Minibinder design against a bacterial DUF5615 domain-containing protein

Target, a bacterial DUF5615 domain-containing protein (possibly a single domain of it): MAGPLLIDENLSPRLASAMAGFFPSSIHIRDAGLKGAADLEIWSFAQQRGFTIVTKDDDFRGLSLLRGAPPKVLWLVVGNTSTQTISRILLTRRDVIVSFIKEPNTSLLTLR

Starting minibinder: DKNKKKEKRIEKKFLRALLKFVKVIMIIRAKKGGGDKKLKKKLKRLYKKMKKYYKQLKKVSKNPNLLQAAQKILKTAKKKMKKVMKRQ

Here is the predicted structure of the unmutated complex.
Amino acid sequence: MAGPLLIDENLSPRLASAMAGFFPSSIHIRDAGLKGAADLEIWSFAQQRGFTIVTKDDDFRGLSLLRGAPPKVLWLVVGNTSTQTISRILLTRRDVIVSFIKEPNTSLLTLR
Amino acid sequence: DKNKKKEKRIEKKFLRALLKFVKVIMIIRAKKGGGDKKLKKKLKRLYKKMKKYYKQLKKVSKNPNLLQAAQKILKTAKKKMKKVMKRQ
Repeated sequence: MAGPLLIDENLSPRLASAMAGFFPSSIHIRDAGLKGAADLEIWSFAQQRGFTIVTKDDDFRGLSLLRGAPPKVLWLVVGNTSTQTISRILLTRRDVIVSFIKEPNTSLLTLR
Repeated sequence: DKNKKKEKRIEKKFLRALLKFVKVIMIIRAKKGGGDKKLKKKLKRLYKKMKKYYKQLKKVSKNPNLLQAAQKILKTAKKKMKKVMKRQ
């Protein structure tokens, strides 16, 4: 089992539920009390609480490249696609994501 | 609220400038000889832009943790910029 995911605002809260079997305690930012929060607040929360951020946004990429983990960032470059398709991608690639989260010297994973 | 919307907008501009800054750092680090004068000038301009947005953020934000995080980012960016400026 790998550490928890923090699902960014522009992704469905259903992704947190869908991933919970492999990433226990995963939550969406609205359920973390972070609805409408600035990206730096989300970054700090994830760092302090041991989350990996899952996002479609480019804004966390610069932070990750500058500072590195923690937190780790999973950047989805998936275009305009359904929550169902995103869930399938994450579940299909779950072993890669688990390895990424556990690896001590990685900070950013891009999934297409 | 109005200040919260401004805060998010300014933070976005700060983070966009950061991404451009990091991309220029990566280009300079990949070049033998440490990058040309134009790239180093661009890097300085991007750093100054980040500082400008940080100053704007200080005027509208009531969130001390956000401001501290942005300040730490500026400190780290300055350190990385100094390293690439010293190469050669």

Every structure and binding effect described here is predicted by computation rather than measured.

The first design carries Glu11Phe and is far less likely to bind than the starting template, by the model. Binder Glu11, in helix 1, rests against target Ala38, Asp39 and Leu40 and hydrogen-bonds to the backbone of the last two. With phenylalanine there is no reliable placement on the target. The ring cannot make those bonds and may be too bulky.

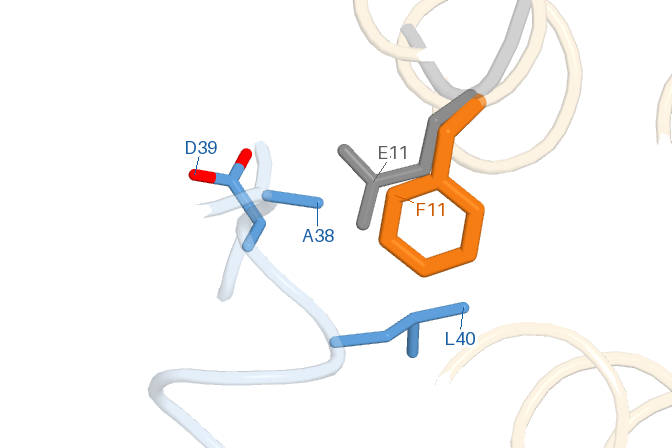
Glu11Phe overlaid on the earlier pose by target Ala38, Asp39 and Leu40, with the old side chain gray, the new one orange and the target blue. Only one of the repeated predictions is pictured each time, with dashes for its possible hydrogen bonds; some don't hold up in repeat predictions, and the text doesn't count them.

Lys8His + Glu11Lys + Leu19Pro + Val22Leu makes predicted binding much less likely, and the pose is uncertain. In the template, binder Leu19 meets target Arg61 and Gly62, and binder Val22 meets target Leu65 and Leu66. Proline within helix 1 is a plausible culprit, though no mutation is isolated.

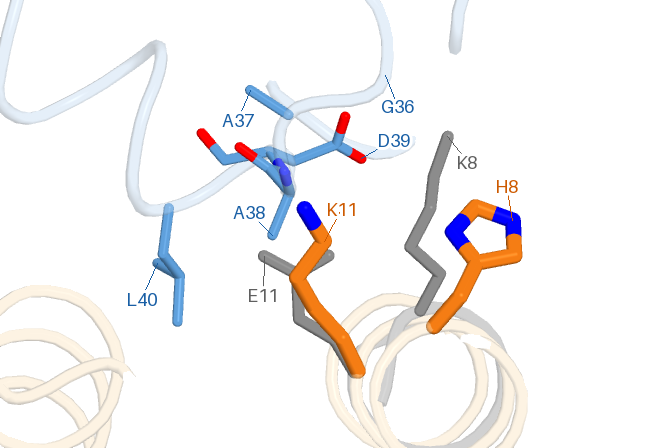
Glu11Lys and Lys8His overlaid on the earlier pose, beside target Gly36 through Leu40.

With Glu11Asp + Lys12Arg + Leu18Phe, the modelled chance of binding falls sharply, and no dependable complex emerges. Binder Lys12 normally forms salt bridges with target Asp39 and Asp59, while binder Leu18 lies on target Gly62, Leu63 and Leu66. All charges are preserved, so side-chain reach or bulk may be the problem.

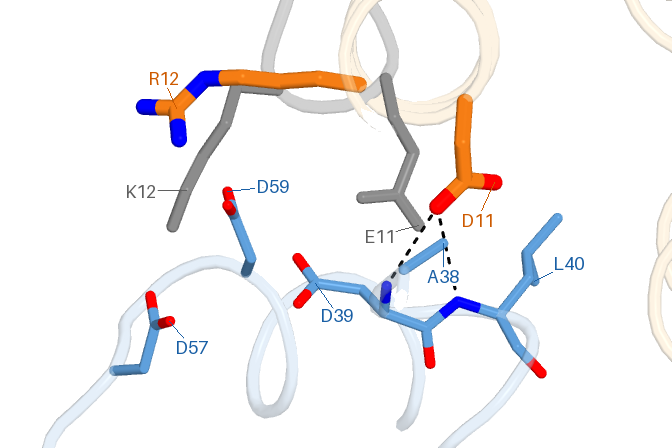
Glu11Asp and Lys12Arg with target Ala38, Asp39, Leu40, Asp57 and Asp59.

Leu19Glu + Leu66Val + Thr76Ser + Ala77Val is also far less likely to bind, by the model, which cannot place it with confidence. In the template's helix 3, Leu66 touches target Leu40 and Thr76 touches target Leu66. Shrinking both while putting a charge at binder position 19 probably weakens the nonpolar face.

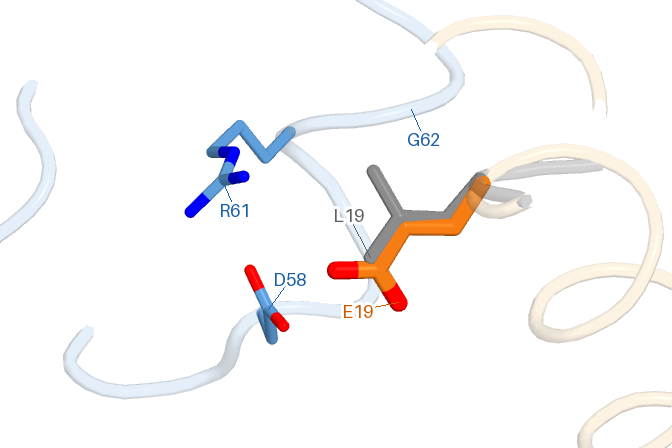
Leu19Glu overlaid on the earlier pose, near target Asp58, Arg61 and Gly62.

For Lys12Tyr + Asn63Ser + Leu66Tyr + Thr76Trp, the predicted likelihood of binding is much lower, again without a trustworthy pose. Tyrosine cannot reproduce binder Lys12's salt bridges, and three new aromatics may crowd the interface. The hydrogen bond from binder loop residue Asn63 to target Glu41 cannot be assessed with serine.

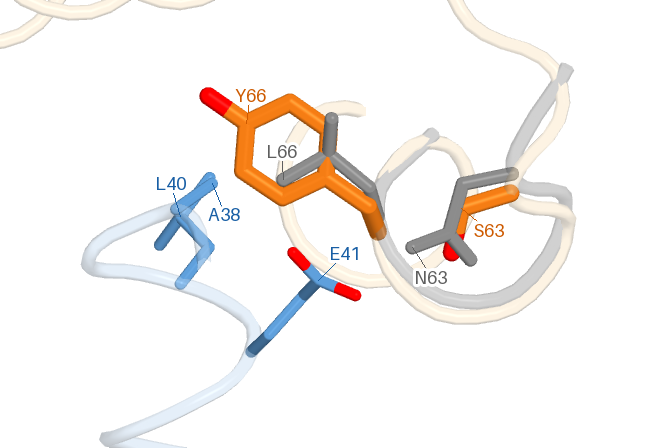
Leu66Tyr and Asn63Ser overlaid on the earlier pose, by target Ala38, Leu40 and Glu41.

Glu11Val is more likely to bind, by the model, and becomes the template. Valine keeps contact with target Ala38 and Leu40, giving up the backbone hydrogen bonds but removing a negative charge beside target Asp39. Binder Ala69 also eases away from target Leu40. Given the phenylalanine result, this site seems to suit a compact nonpolar side chain.

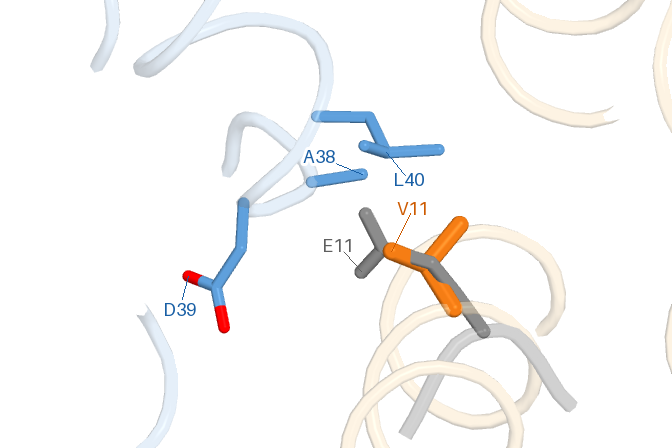
Glu11Val with target Ala38, Asp39 and Leu40.

Against this template, Lys8Gln + Leu15Phe + Leu19Tyr is predicted to be far less likely to bind, and its position is unresolved. Binder Lys8 pairs with target Glu9 in the template, which glutamine cannot do by charge. The rings may also fit poorly where binder Leu15 meets target Asp39 and Leu63 and binder Leu19 meets target Asp58, Arg61 and Gly62.

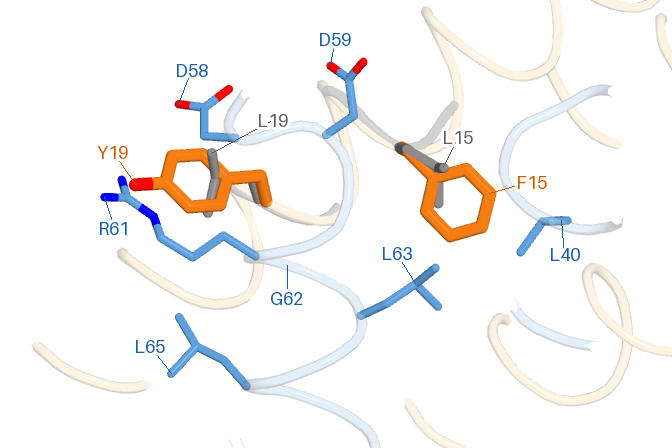
Leu15Phe and Leu19Tyr overlaid on the earlier pose, among target residues including Asp59, Arg61, Gly62 and Leu63.

Leu66Val + Ala70Leu + Ile73Met greatly lowers the computed chance of binding and leaves the docking uncertain. All three binder positions face target Leu40, with Ile73 also reaching target Leu63. The replacements remain hydrophobic, which suggests that shape matters here too.

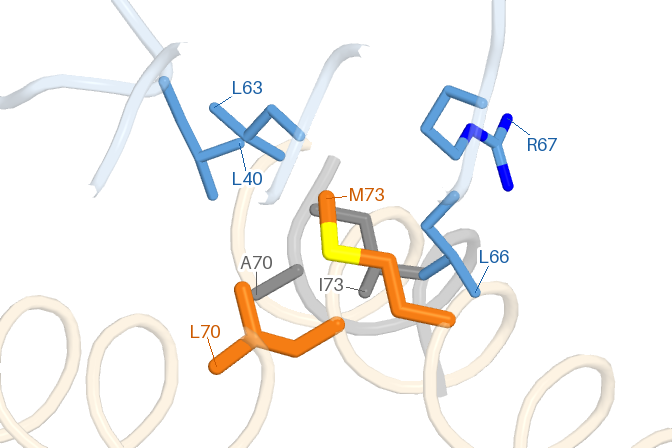
Ile73Met and Ala70Leu with target Leu40, Leu63, Leu66 and Arg67.

The model rates Lys8Met + Lys12Arg + Leu18Met + Thr76Arg much less likely to bind and finds no convincing pose. The design removes binder Lys8's charge and puts arginine where binder Thr76 touches the nonpolar target Leu66. Either could hurt, as could the mutations at 12 and 18.

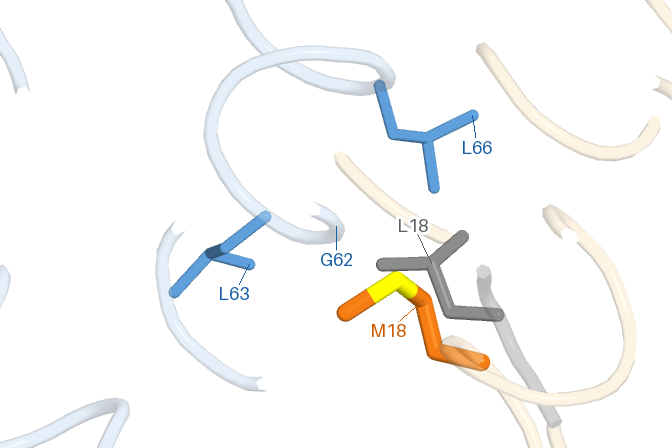
Leu18Met with target Gly62, Leu63 and Leu66.

Leu18Val + Ala69Val + Lys72Glu raises the predicted likelihood of binding, and all three mutations join the template. Binder Val18 keeps only target Leu66 of its former partners, while binder Val69 now sits against target Trp43 and Ser44. Binder Glu72 forms a salt bridge with target Arg67, which lysine only grazed. Elsewhere, binder Phe14 gains target Leu40, binder Lys12 loses its bridge to target Asp39, and binder Leu19 leaves target Arg61 and Gly62. The new charge pair and fuller helix 3 surface plausibly help, but their shares are unknown.

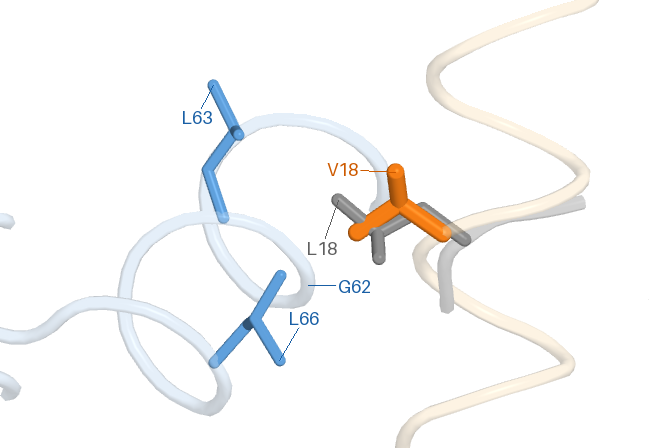
Leu18Val with target Gly62, Leu63 and Leu66.

Lys31Gly leaves the modelled chance of binding about the same and is not kept. Neither side chain at this binder loop position has a lasting contact with the target.

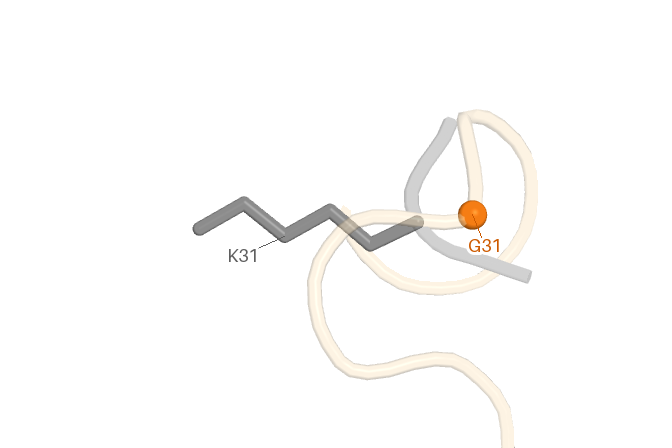
Lys31Gly, with no target residue near enough to draw.

Leu57Met, in helix 2, is about as likely to bind as the template, by the model. Methionine reaches target Leu40, which leucine only brushed, and binder Arg16 gains a salt bridge to target Asp59. These extra contacts bring no evident benefit, and the template stays.

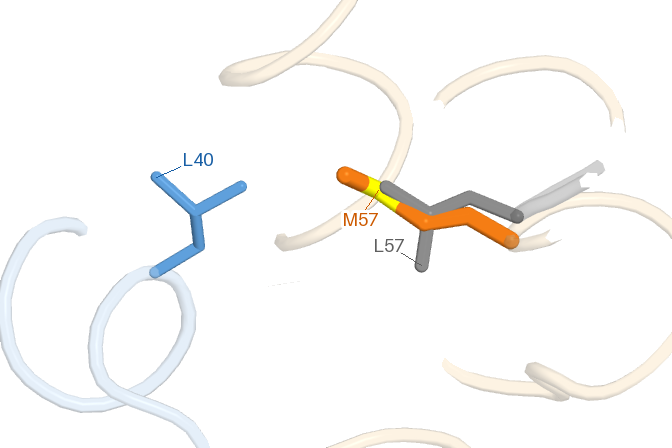
Leu57Met with target Leu40.

Val22Ala + Lys42Glu + Asn65Ala makes little difference to predicted binding and is set aside. Binder Ala22 keeps target Leu65 but loses target Leu66, while binder positions 42 and 65 contribute little contact. Binder Leu19 gains target Gly62 and binder Met26 gains target Leu65, perhaps offsetting the lost bridge from binder Glu72 to target Arg67.

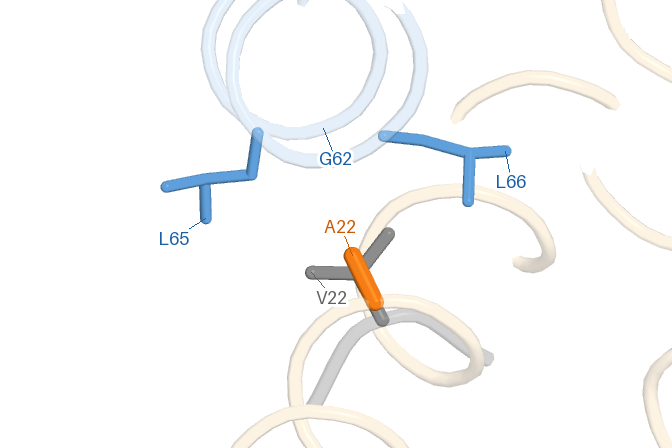
Val22Ala with target Gly62, Leu65 and Leu66.

With Glu7Gln, the computed likelihood of binding holds roughly steady, so the template is unchanged. Glutamine turns a like-charge encounter with target Glu41 into a hydrogen bond, and binder Asn63 bonds there too. However, binder Lys4 loses its salt bridge to that glutamate and binder Val69 loses target Trp43, so the effects may cancel.

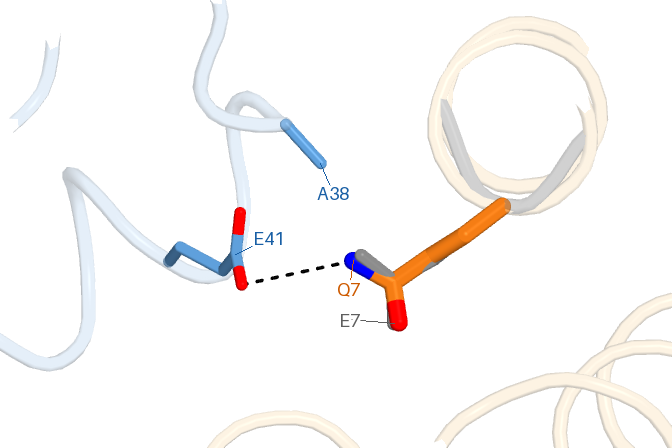
Glu7Gln with target Ala38 and Glu41.

Lys4Arg is neither clearly more nor less likely to bind, by the model, and is not adopted. Either positive side chain forms the salt bridge with target Glu41.

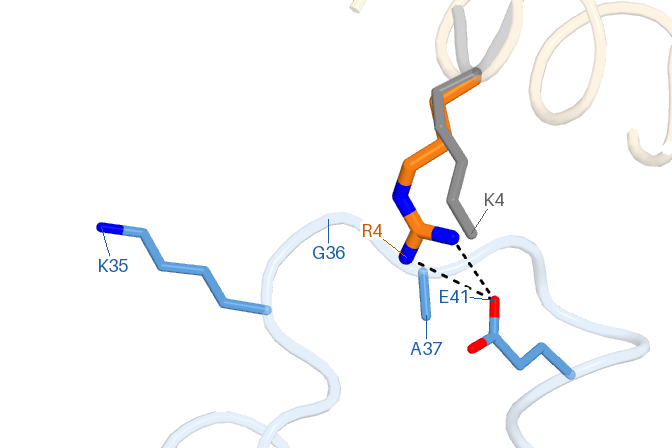
Lys4Arg with target Lys35, Gly36, Ala37 and Glu41.

Arg16Ile has essentially no effect on the predicted chance of binding, and the template stands. Binder Arg16 only skims target Asp59, and isoleucine makes no persistent contact. Binder Lys12 also loses a bridge to target Asp57, apparently at little cost.

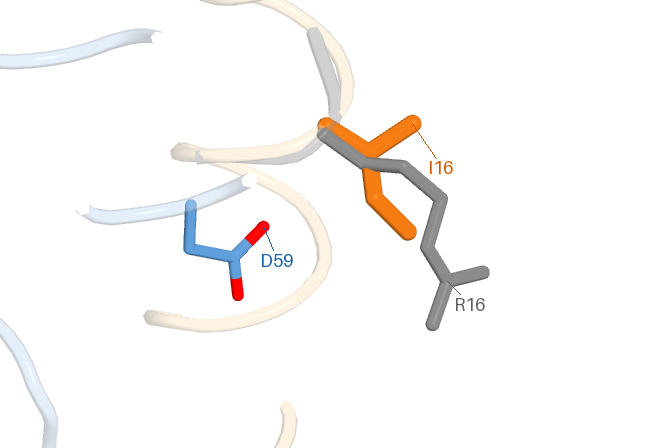
Arg16Ile with target Asp59.

Leu15Phe + Leu66Arg + Lys80Glu is far less likely to bind, by the model, and the pose moves. Binder Leu15 spans target Asp39, Leu40, Asp59 and Leu63, whereas phenylalanine lies on target Asp58, Asp59 and Gly62. Binder position 66 abandons target Leu40 for a salt bridge with target Asp59, and binder Glu80 scarcely reaches target Leu66. The new polar contacts seem a poor exchange for covering the target's leucines.

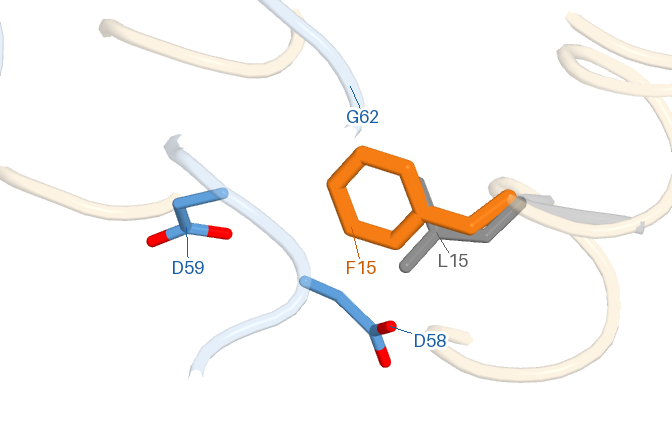
Leu15Phe with target Asp58, Asp59 and Gly62, the old binder overlaid on the new pose.

Val22Ala + Asn63Ser + Ile73Thr + Thr76Ile is predicted to be more likely to bind and becomes the template. Binder Thr73 trades contact with target Leu63 for a hydrogen bond to target Arg67, and binder Ile76 covers both target Leu66 and Arg67. Binder Ser63 hydrogen-bonds to target Glu41. Binder Ala22 keeps only target Leu65, while binder Val18 and Leu19 regain target Gly62, perhaps because the smaller residue lets helix 1 settle. Binder Lys4's salt bridge is lost. Closer engagement of target Arg67 may explain the gain, but no mutation is tested alone.

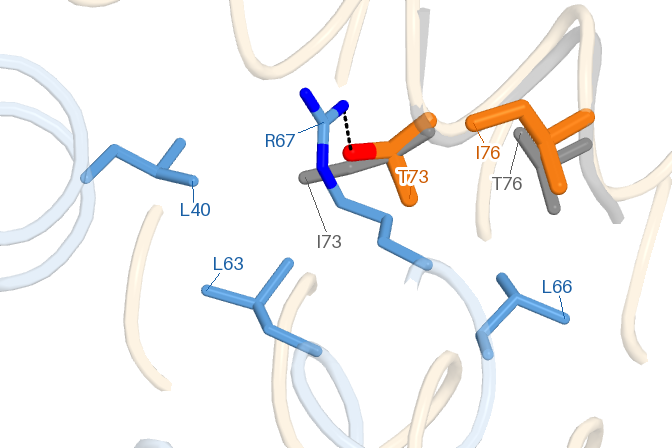
Ile73Thr and Thr76Ile with target Leu40, Leu63, Leu66 and Arg67.

Glu7Gln + Ala22Val + Leu66Phe + Ala77Val comes out less likely to bind, by the model, and is dropped. Binder Gln7 and Phe66 reach target Glu41, and binder Val22 and Val77 touch target Leu66. Yet binder Phe14, Leu15 and Phe21 lose target Leu40, Asp59 and Leu66 respectively. The added bulk may push helix 1 out of place.

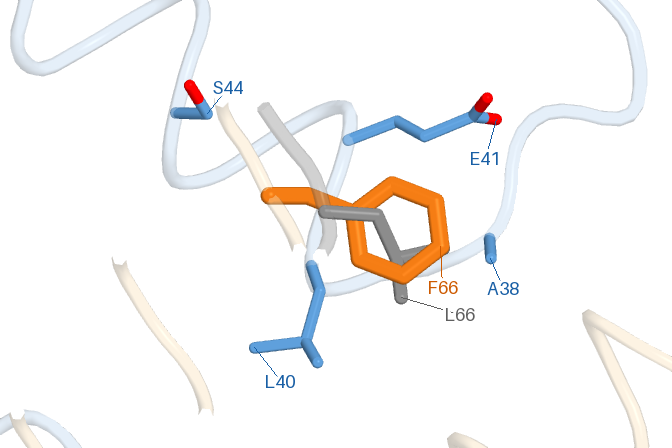
Leu66Phe with target Ala38, Leu40, Glu41 and Ser44.

The best design carries Glu11Val + Leu18Val + Val22Ala + Asn63Ser + Ala69Val + Lys72Glu + Ile73Thr + Thr76Ile. By the model, it is far more likely to bind than the start, with a confidently predicted interface.

Final sequence: DKNKKKEKRIVKKFLRAVLKFAKVIMIIRAKKGGGDKKLKKKLKRLYKKMKKYYKQLKKVSKSPNLLQVAQETLKIAKKKMKKVMKRQ

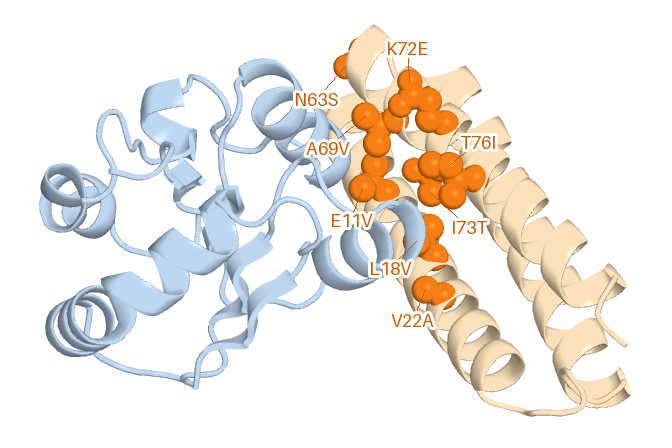
The final complex, with the target pale blue, the binder pale orange and side chains that differ from the start as orange spheres.

The predictions favor a closely fitted nonpolar face on binder helices 1 and 3. Binder Val11, Phe14, Leu66 and Val69 surround target Leu40. Binder Leu15 and Leu19 cover the stretch around target Gly62 and Leu63, while binder Val18, Phe21, Ala22, Met26 and Ile76 meet target Leu65 and Leu66. The clearest evidence, from single mutations, is for a small hydrophobic residue at binder position 11.

Around that face, the predictions favor complementary polar partners: binder Lys12 for target Asp59, Ser63 for target Glu41, and Glu72 and Thr73 for target Arg67. They argue against acid or an aromatic ring at binder position 11. Every design replacing binder Lys12, Leu15, Leu19 or Leu66 also fares worse, though always alongside other mutations, so those residues are best kept, with particular caution about rings or charges in place of the leucines.